# Mutating an antibody Fv against a Chloroflexales NUDIX hydrolase

The target was a NUDIX hydrolase from Chloroflexales: MYRQHSHCSFCGSSFNDGQRWPRVCPNCSSTTYRNPLPVVIVLQPVDDGLLLIRRGAAPRQGQLALPGGFIEMQETWQQAAARELYEEAGVRISPEEVETFSVRSTHDGYLLVFALGPLLREVDLPAFIPNKEAGARVLINTPTELAFPLHTEAVTRFFTQRGQWRTLT

The starting Fv, with VH and VL each numbered sequentially: VH: EVQLVESGGGLVQPGRSLRLSCAASGFTFSDYDMHWVRQAPGKGLEWVSGITGKGDTTGYADSVKGRFTISRDNAKNSLYLQMNSLRAEDTALYYCAKIREEEGFGTGAFDVWGQGTMVTVSS VL: DIQMTQSPSSVSASVGDRVTITCRATQGIKRSLAWYQQKPGKAPKLLIYAARLLHSGVPSRFSGSGSGTDFTLTISSLQPEDFATYYCQQSYSSPLTFGGGTKVEIK

Folding the sequences together gives this model.
Amino acid sequence: MYRQHSHCSFCGSSFNDGQRWPRVCPNCSSTTYRNPLPVVIVLQPVDDGLLLIRRGAAPRQGQLALPGGFIEMQETWQQAAARELYEEAGVRISPEEVETFSVRSTHDGYLLVFALGPLLREVDLPAFIPNKEAGARVLINTPTELAFPLHTEAVTRFFTQRGQWRTLT
Amino acid sequence: EVQLVESGGGLVQPGRSLRLSCAASGFTFSDYDMHWVRQAPGKGLEWVSGITGKGDTTGYADSVKGRFTISRDNAKNSLYLQMNSLRAEDTALYYCAKIREEEGFGTGAFDVWGQGTMVTVSS
Amino acid sequence: DIQMTQSPSSVSASVGDRVTITCRATQGIKRSLAWYQQKPGKAPKLLIYAARLLHSGVPSRFSGSGSGTDFTLTISSLQPEDFATYYCQQSYSSPLTFGGGTKVEIK
Repeated sequence: MYRQHSHCSFCGSSFNDGQRWPRVCPNCSSTTYRNPLPVVIVLQPVDDGLLLIRRGAAPRQGQLALPGGFIEMQETWQQAAARELYEEAGVRISPEEVETFSVRSTHDGYLLVFALGPLLREVDLPAFIPNKEAGARVLINTPTELAFPLHTEAVTRFFTQRGQWRTLT
Repeated sequence: EVQLVESGGGLVQPGRSLRLSCAASGFTFSDYDMHWVRQAPGKGLEWVSGITGKGDTTGYADSVKGRFTISRDNAKNSLYLQMNSLRAEDTALYYCAKIREEEGFGTGAFDVWGQGTMVTVSS
Repeated sequence: DIQMTQSPSSVSASVGDRVTITCRATQGIKRSLAWYQQKPGKAPKLLIYAARLLHSGVPSRFSGSGSGTDFTLTISSLQPEDFATYYCQQSYSSPLTFGGGTKVEIK
């Protein structure tokens, strides 16, 4: 039906199949770009485990997921990690303490920055207040299936390598 | 090719029941949330119900809660809407809709819609 | 529930005009907003997801903006095929809700 970026962004003329990116329009000489969308996903260690949320909204409402969201133009990815963690789970961390866990591309056009937060203790966490994005805050200490395949993959890798990640923090 | 085909609509008296079906093809059905959206003649779109890919979470609009039941059979690639205690205000074209593909992030937009099946509730 | 208010309810416009449609949520929905186009007798088609991202194959004359409570769909130069009804939809919170629609008509 529709194909993404099959036409010039300025004049609407068709591109040839297989035309290289960025695409220069044969009609108006304008350039069309195709860029992934930046998203941060937060692995927040708490004691021997990780902090998850139960999704409060579609898609996959009620399923467990890592906190996360779009990285905004006016912030670093570390600031976005701290902001999303606070908004969804009520936990405050300093952006300066956030480190890269991994970076993944998705087939549906996202660039996912998996961010690793500093080690926290459960006893120091504030009380959780449910919100529209998160119906519950859940701590897990073993891999489990999550709402999104790439979240499950990241969590599994974290627990396989958790001694290593602890020494980096 | 992704396709959604609704069926089961018809003319029915108030207080009666109908069951709508939606046959899905061209994608791994069990991976995706599925939804019913209706449109009364000459009116706007109204979300009716949704169900997660695994079928473990459902949601309903207040206007249908307690009367309608969404379900799915992933072995048959089929979505259902059981509509009980039908009212005149349930008269609408009922669409089946699919959530966009989501590997690690999503915002709940419907990228594929069926053609709809008409339900008319009239004395 | 989160109510979505669309304005205007209709607009008369000529080919080539810039058309702007607004959508307002009663609570913050971040970027969990989609825009759909619907022609008479047809199913809706997704135009924009995540408030500002074009769905595959959608012409670049369509653009979305906003976050939080206030959102805009813009058609930069209206074409004959753009005369249709447009709906916004939030997916931030269940129940999912649509705006009331905006009919774009030929002047």

All structures and binding outcomes here were predicted by computer rather than measured.

## The tip of CDR-H3

The first variant was VH E102D + G104L. VH Glu102 lay against the target's Pro59 and Phe148 and formed a salt bridge with its Arg60, while the backbone of VH Gly104 hydrogen-bonded to target His151. The predicted interaction was far weaker than that of the starting baseline. No reliable pose emerged, so there were no new contacts to read, and neither mutation could be blamed alone.

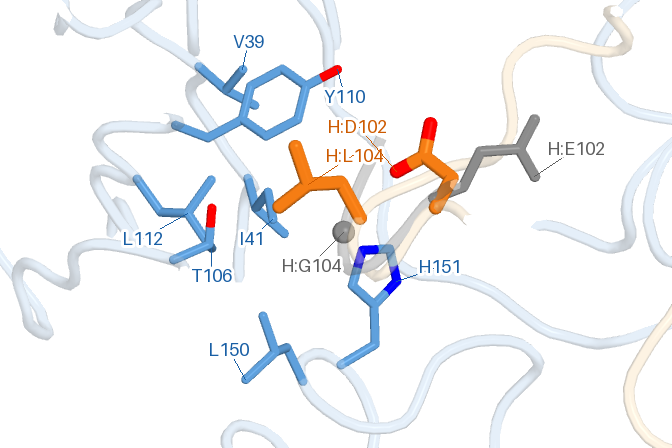
VH E102D + G104L near target Tyr110, Leu112 and His151, with old side chains in gray, new ones in orange and target residues in blue. Dashes in these pictures mark polar contacts in a single prediction; the text follows the consensus of the predictions, so the two can differ.

VH F105E replaced a ring that nestled among target Val39, Gly69, Phe70 and Tyr110. The mutation was predicted to be strongly affinity-reducing, and the Fv could not be placed with confidence. This largely nonpolar patch probably offered a carboxylate little compensation for shedding its water.

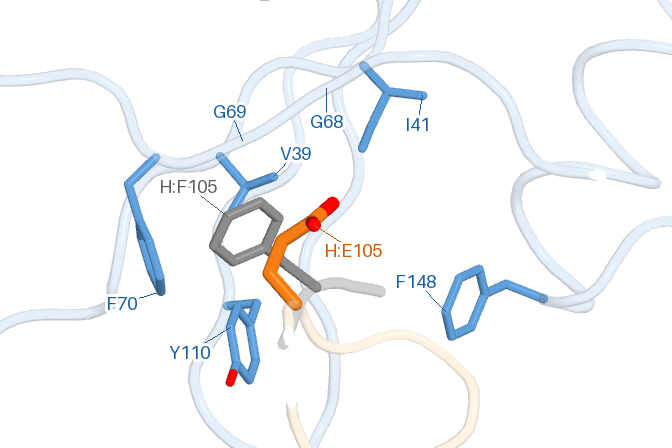
VH F105E among target Val39, Gly69, Phe70 and Tyr110.

VH E103I + VL R31L made two charged residues aliphatic. VH Glu103 touched target Thr106, His107 and Leu150 and hydrogen-bonded to the latter two, though it sat near the like-charged Asp108. VL Arg31 rested on target Phe70 and paired with Glu72. The computed consequence was greatly weakened binding, with no dependable pose. Lost polar interactions at either site could have been responsible.

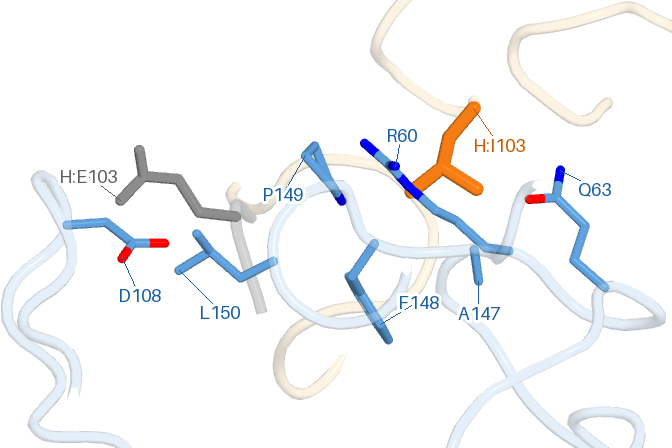
VH E103I, laid onto the baseline's pose, with target Asp108, Phe148 and Leu150.

In VH G104V + T107I, the glycine bonded to target His151 changed along with a threonine that only grazed target Ala58, Pro59 and Phe70. The modelled interaction lost strength against the baseline. VH Val104 kept the backbone bond and reached target Tyr110 and Leu112, while VH Ile107 just brushed Pro59. However, VH Glu103 lost its packing and backbone bond with target Leu150, suggesting that the pair had displaced the loop.

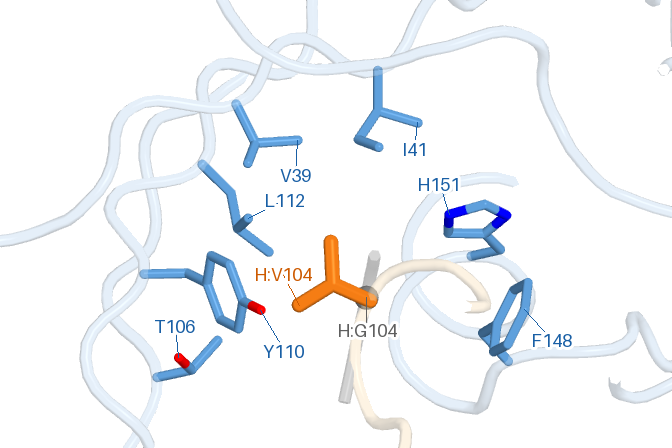
VH G104V beside target Tyr110, Leu112 and His151.

## The light-chain loops

VL S93Q + L96S altered the edge of the interface, where VL Ser93 skimmed target Ala57 and Lys132, and VL Leu96 skimmed Ala58. The pair was predicted to be roughly affinity-neutral and was not kept. VL Gln93 made the same faint contacts, and VL Ser96 made no lasting ones. These CDR-L3 side chains probably contributed little.

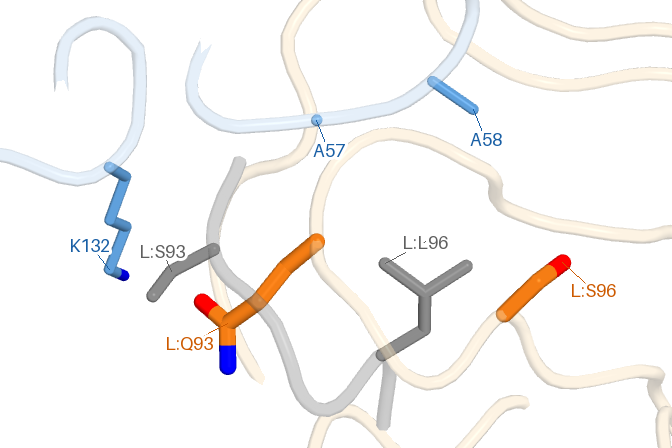
VL S93Q + L96S near target Ala57, Ala58 and Lys132.

VL A50W put an indole in place of a CDR-L2 methyl group that touched target Phe70. The predicted consequence was weakened binding. The tryptophan still met Phe70, but CDR-H3 rearranged its contacts: VH Glu102 left target Pro59 and Phe148 for Tyr110, and VH Glu101 paired with target Arg60. Accommodating the large ring may have disturbed the neighboring loop.

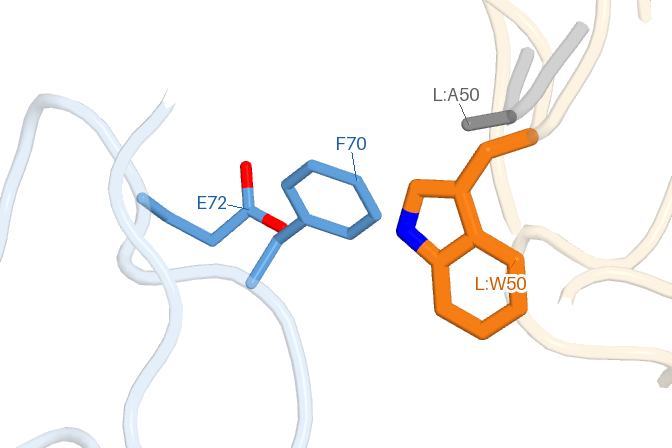
VL A50W with target Phe70 and Glu72.

VL S32F changed a CDR-L1 serine that had no persistent contact with the target. The modelled interaction gained strength, and this variant became the baseline. VL Phe32 settled against target Phe70, while VL Tyr49 and Ala50 picked up contacts with target Tyr110. The ring probably extended the nonpolar packing over this aromatic surface without sacrificing a useful side chain.

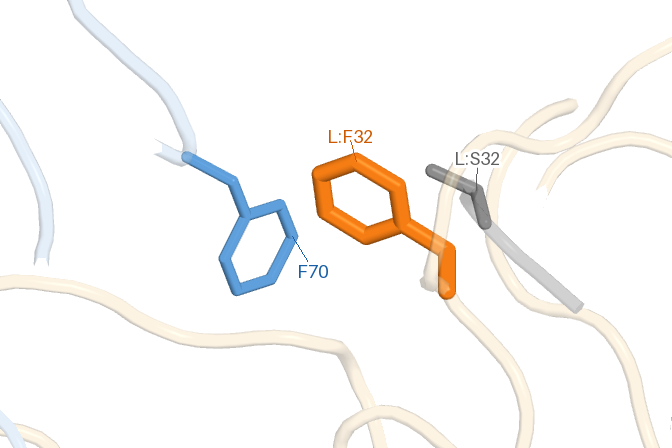
VL S32F beside target Phe70.

## The flanks of CDR-H3 and the second CDRs

VH T107M lengthened a residue that lightly touched target Pro59, Phe70 and Tyr110. The prediction classed it as affinity-reducing. VH Met107 lay against target Phe70, but VL Phe32 lost its own packing there, and VL Lys30 lost a salt bridge to target Glu84. The methionine seemed to compete for a surface that VL already covered.

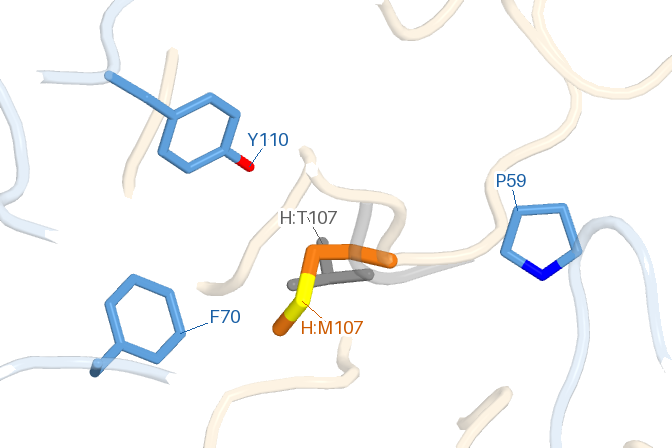
VH T107M among target Pro59, Phe70 and Tyr110.

Next came VH T57V + R100F. In CDR-H2, VH Thr57 touched target Gln61 and hydrogen-bonded to its backbone; in CDR-H3, VH Arg100 formed a salt bridge with target Asp108. The computed result was strengthened binding, and both mutations joined the baseline. VH Val57 now met target Gly62, and VH Phe100 lay against Asp108. Elsewhere, VH Asp33 gained a salt bridge to target Arg60 and VH Ile99 reached Pro59. Better overall seating may have outweighed the lost polar bonds, but the two mutations were never separated.

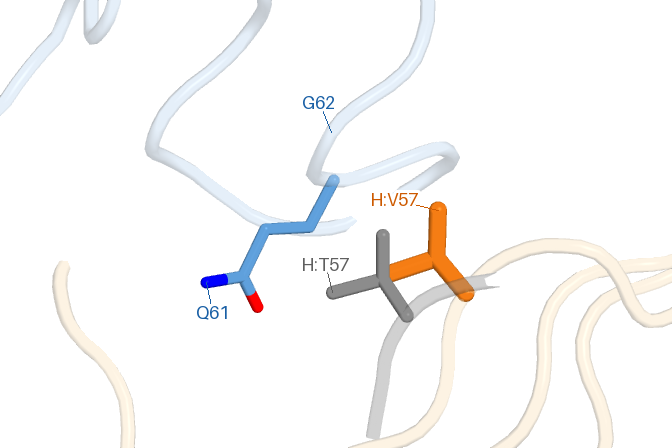
VH T57V next to target Gln61 and Gly62.

VL A50V enlarged the alanine, which in this baseline rested on target Tyr110. The predicted interaction lost much of its strength, and no trustworthy pose remained. Together with the tryptophan result, this suggested a tight space suited to alanine. Size alone did not explain why valine cost more; its branching near the backbone or the changed baseline may have mattered.

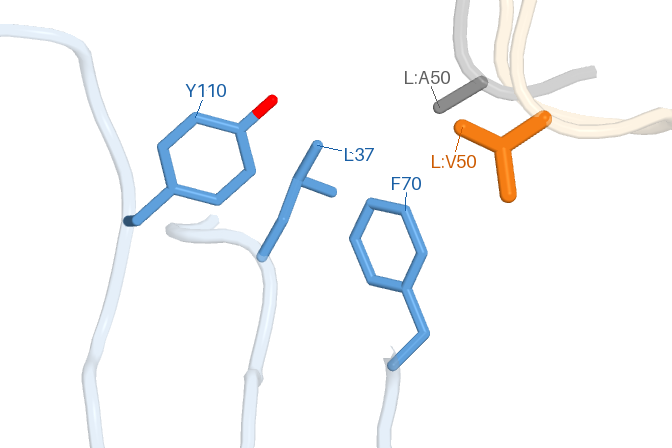
VL A50V with target Leu37, Phe70 and Tyr110.

VH K54I + F105E removed a lysine that paired with target Glu145, along with the ring seated on target Val39, Gly69, Phe70 and Tyr110. The combination was predicted to be severely affinity-reducing and gave no reliable pose. VH F105E had done as much alone and probably sufficed here, leaving the effect of VH K54I unknown.

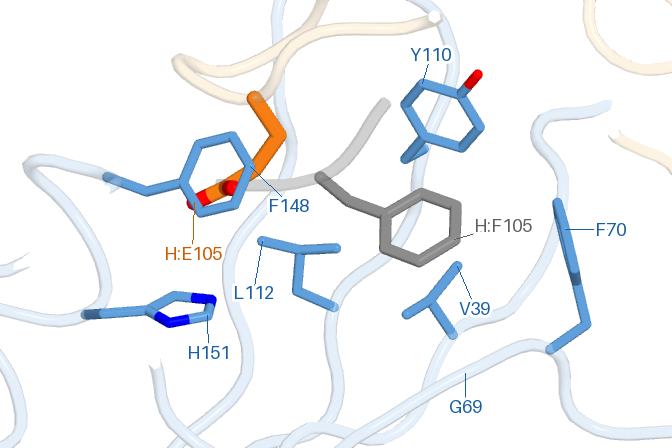
VH F105E, laid onto the baseline's pose, among target Val39, Gly69, Phe70 and Tyr110.

## CDR-H1 and CDR-L1

VH D31N neutralized a residue whose backbone hydrogen-bonded to target Arg60. The expected consequence was essentially preserved binding, and the baseline kept its aspartate. VH Asn31 made the same bond, which ran through the main chain and so presumably depended little on side-chain charge.

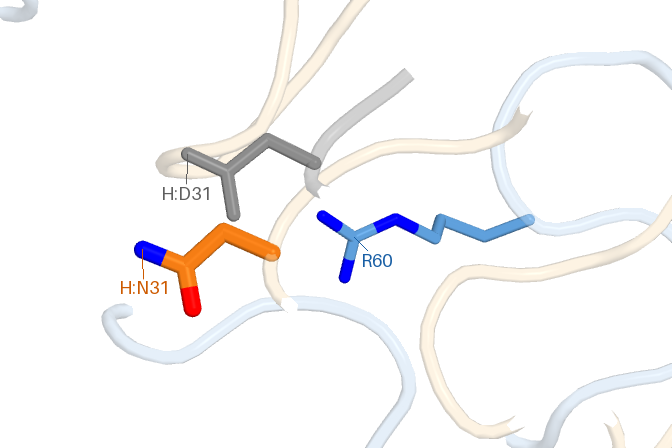
VH D31N beside target Arg60.

VL R31Y + F32S replaced the arginine that lay on target Phe70 and paired with Glu72. It also reverted VL Phe32, by then only brushing target Ala57, Ala58 and Phe70. The modelled interaction was weaker than the baseline's. VL Tyr31 touched both of the arginine's partners and hydrogen-bonded to Glu72, while VL Ser32 held no stable contact. Undoing the earlier gain probably contributed, and trading a salt bridge for a neutral hydrogen bond may have added to the cost.

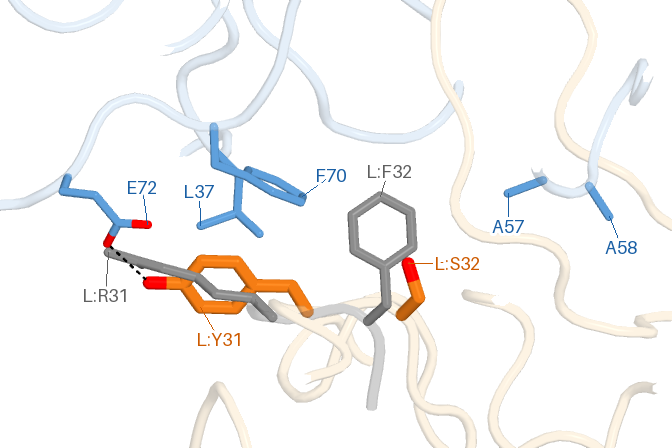
VL R31Y + F32S with target Ala57, Ala58, Phe70 and Glu72.

## CDR-H3 and the neighboring VL loops

VH G104P + VL S94R changed the glycine bonded to target His151 and a serine that barely reached target Gln61. The pair was computed to be strongly affinity-reducing, and no convincing pose was found. Proline lacks an amide hydrogen and restricts the backbone, so it plausibly disrupted the loop tip, although a cost from the arginine could not be excluded.

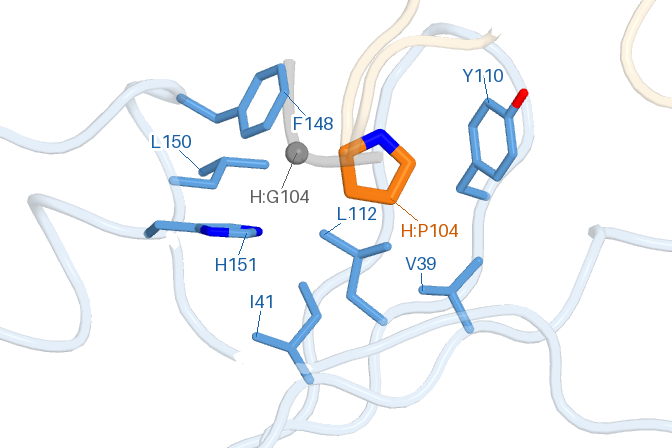
VH G104P near target Tyr110, Leu112, Leu150 and His151.

In VH G108A + VL P95T, the glycine had grazed target Ala58 and Pro59, and the proline had made no sustained contact. The predicted consequence was strengthened binding, and both mutations were carried forward. VH Ala108 fitted against target Ala58, while VL Thr95 still had no steady partner. VH Glu102 gained a hydrogen bond to target Tyr110 but came near the like-charged Asp108, and VH Asp33 lost its salt bridge to target Arg60. The new methyl may have filled a small gap or steadied the loop, though VL P95T could also have helped indirectly.

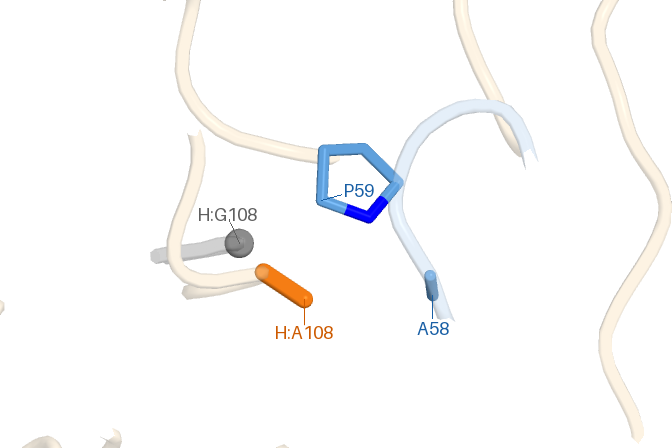
VH G108A beside target Ala58 and Pro59.

VL K30N removed a lysine that formed salt bridges with target Glu84, Glu87 and Glu133, close to target Arg83. The computed interaction lost strength against the baseline. VL Asn30 only skimmed target Phe70 and Glu72, and VL Tyr92 lost its packing against Glu133. A short, neutral amide apparently had neither the reach nor the charge for this acidic cluster.

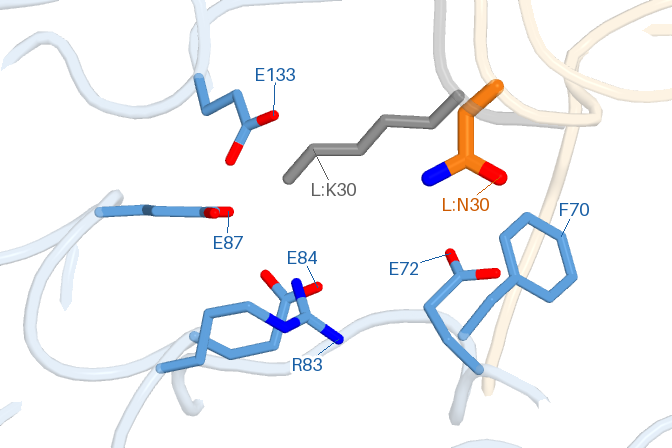
VL K30N with target Arg83, Glu84, Glu87 and Glu133.

VH G104E changed only the glycine whose backbone bonded to target His151. It was predicted to be sharply affinity-reducing. VH Glu104 touched target Leu112 and Leu150 and hydrogen-bonded to the Leu150 backbone, but the His151 bond disappeared. VH Glu103 also lost its backbone bond to target Leu150 and its contact with Thr106, and VH Phe100 left target Asp108. As may have happened with the other replacements here, making room for a side chain seemed to unseat the loop.

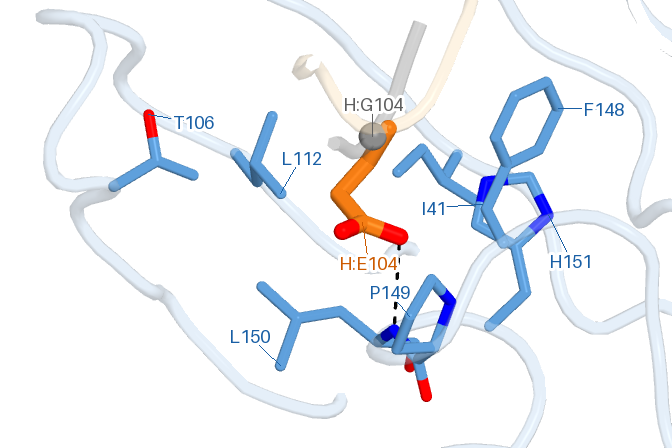
VH G104E among target Thr106, Leu112, Leu150 and His151.

## The interface as a whole

The best design carried VH T57V + R100F + G108A and VL S32F + P95T. It was predicted to bind far better than the starting Fv, with a confidently modelled interface.

Its sequence was: VH: EVQLVESGGGLVQPGRSLRLSCAASGFTFSDYDMHWVRQAPGKGLEWVSGITGKGDVTGYADSVKGRFTISRDNAKNSLYLQMNSLRAEDTALYYCAKIFEEEGFGTAAFDVWGQGTMVTVSS VL: DIQMTQSPSSVSASVGDRVTITCRATQGIKRFLAWYQQKPGKAPKLLIYAARLLHSGVPSRFSGSGSGTDFTLTISSLQPEDFATYYCQQSYSSTLTFGGGTKVEIK

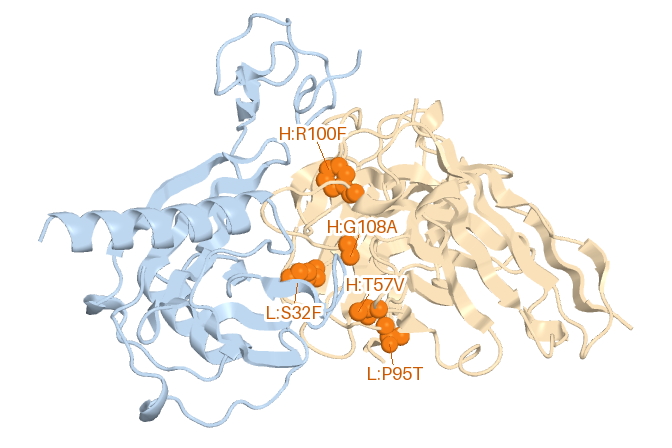
The final complex, with the target in pale blue, the Fv in pale orange and side chains that differ from the start as orange spheres.

The predictions favored a CDR-H3 tip with glycine at VH 104, its backbone bonded to target His151, and phenylalanine at VH 105, covering target Val39, Gly69, Phe70 and Tyr110. Beside it, they favored an aromatic ring at VL 32 against target Phe70, a small alanine at VL 50, and a long, positive side chain at VL 30 facing target Glu84, Glu87 and Glu133. Each of these preferences was supported by a single mutation.

Other preferences rested on paired mutations and were less certain. These included keeping VH Glu102, VH Glu103 and VL Arg31, which in the final model made polar bonds to target Tyr110, His107 and Glu72, respectively. They also included nonpolar side chains at VH 57, 100 and 108, against target Gln61, Asp108 and Ala58.

The predictions argued against burying an acid at VH 105, replacing VH Gly104, enlarging VL Ala50 or VH Thr107, and removing the charge at VL 30. Several larger residues made new contacts while their neighbors lost old ones, so added bulk looked most promising where it left the CDR-H3 tip and the VL salt bridges in place.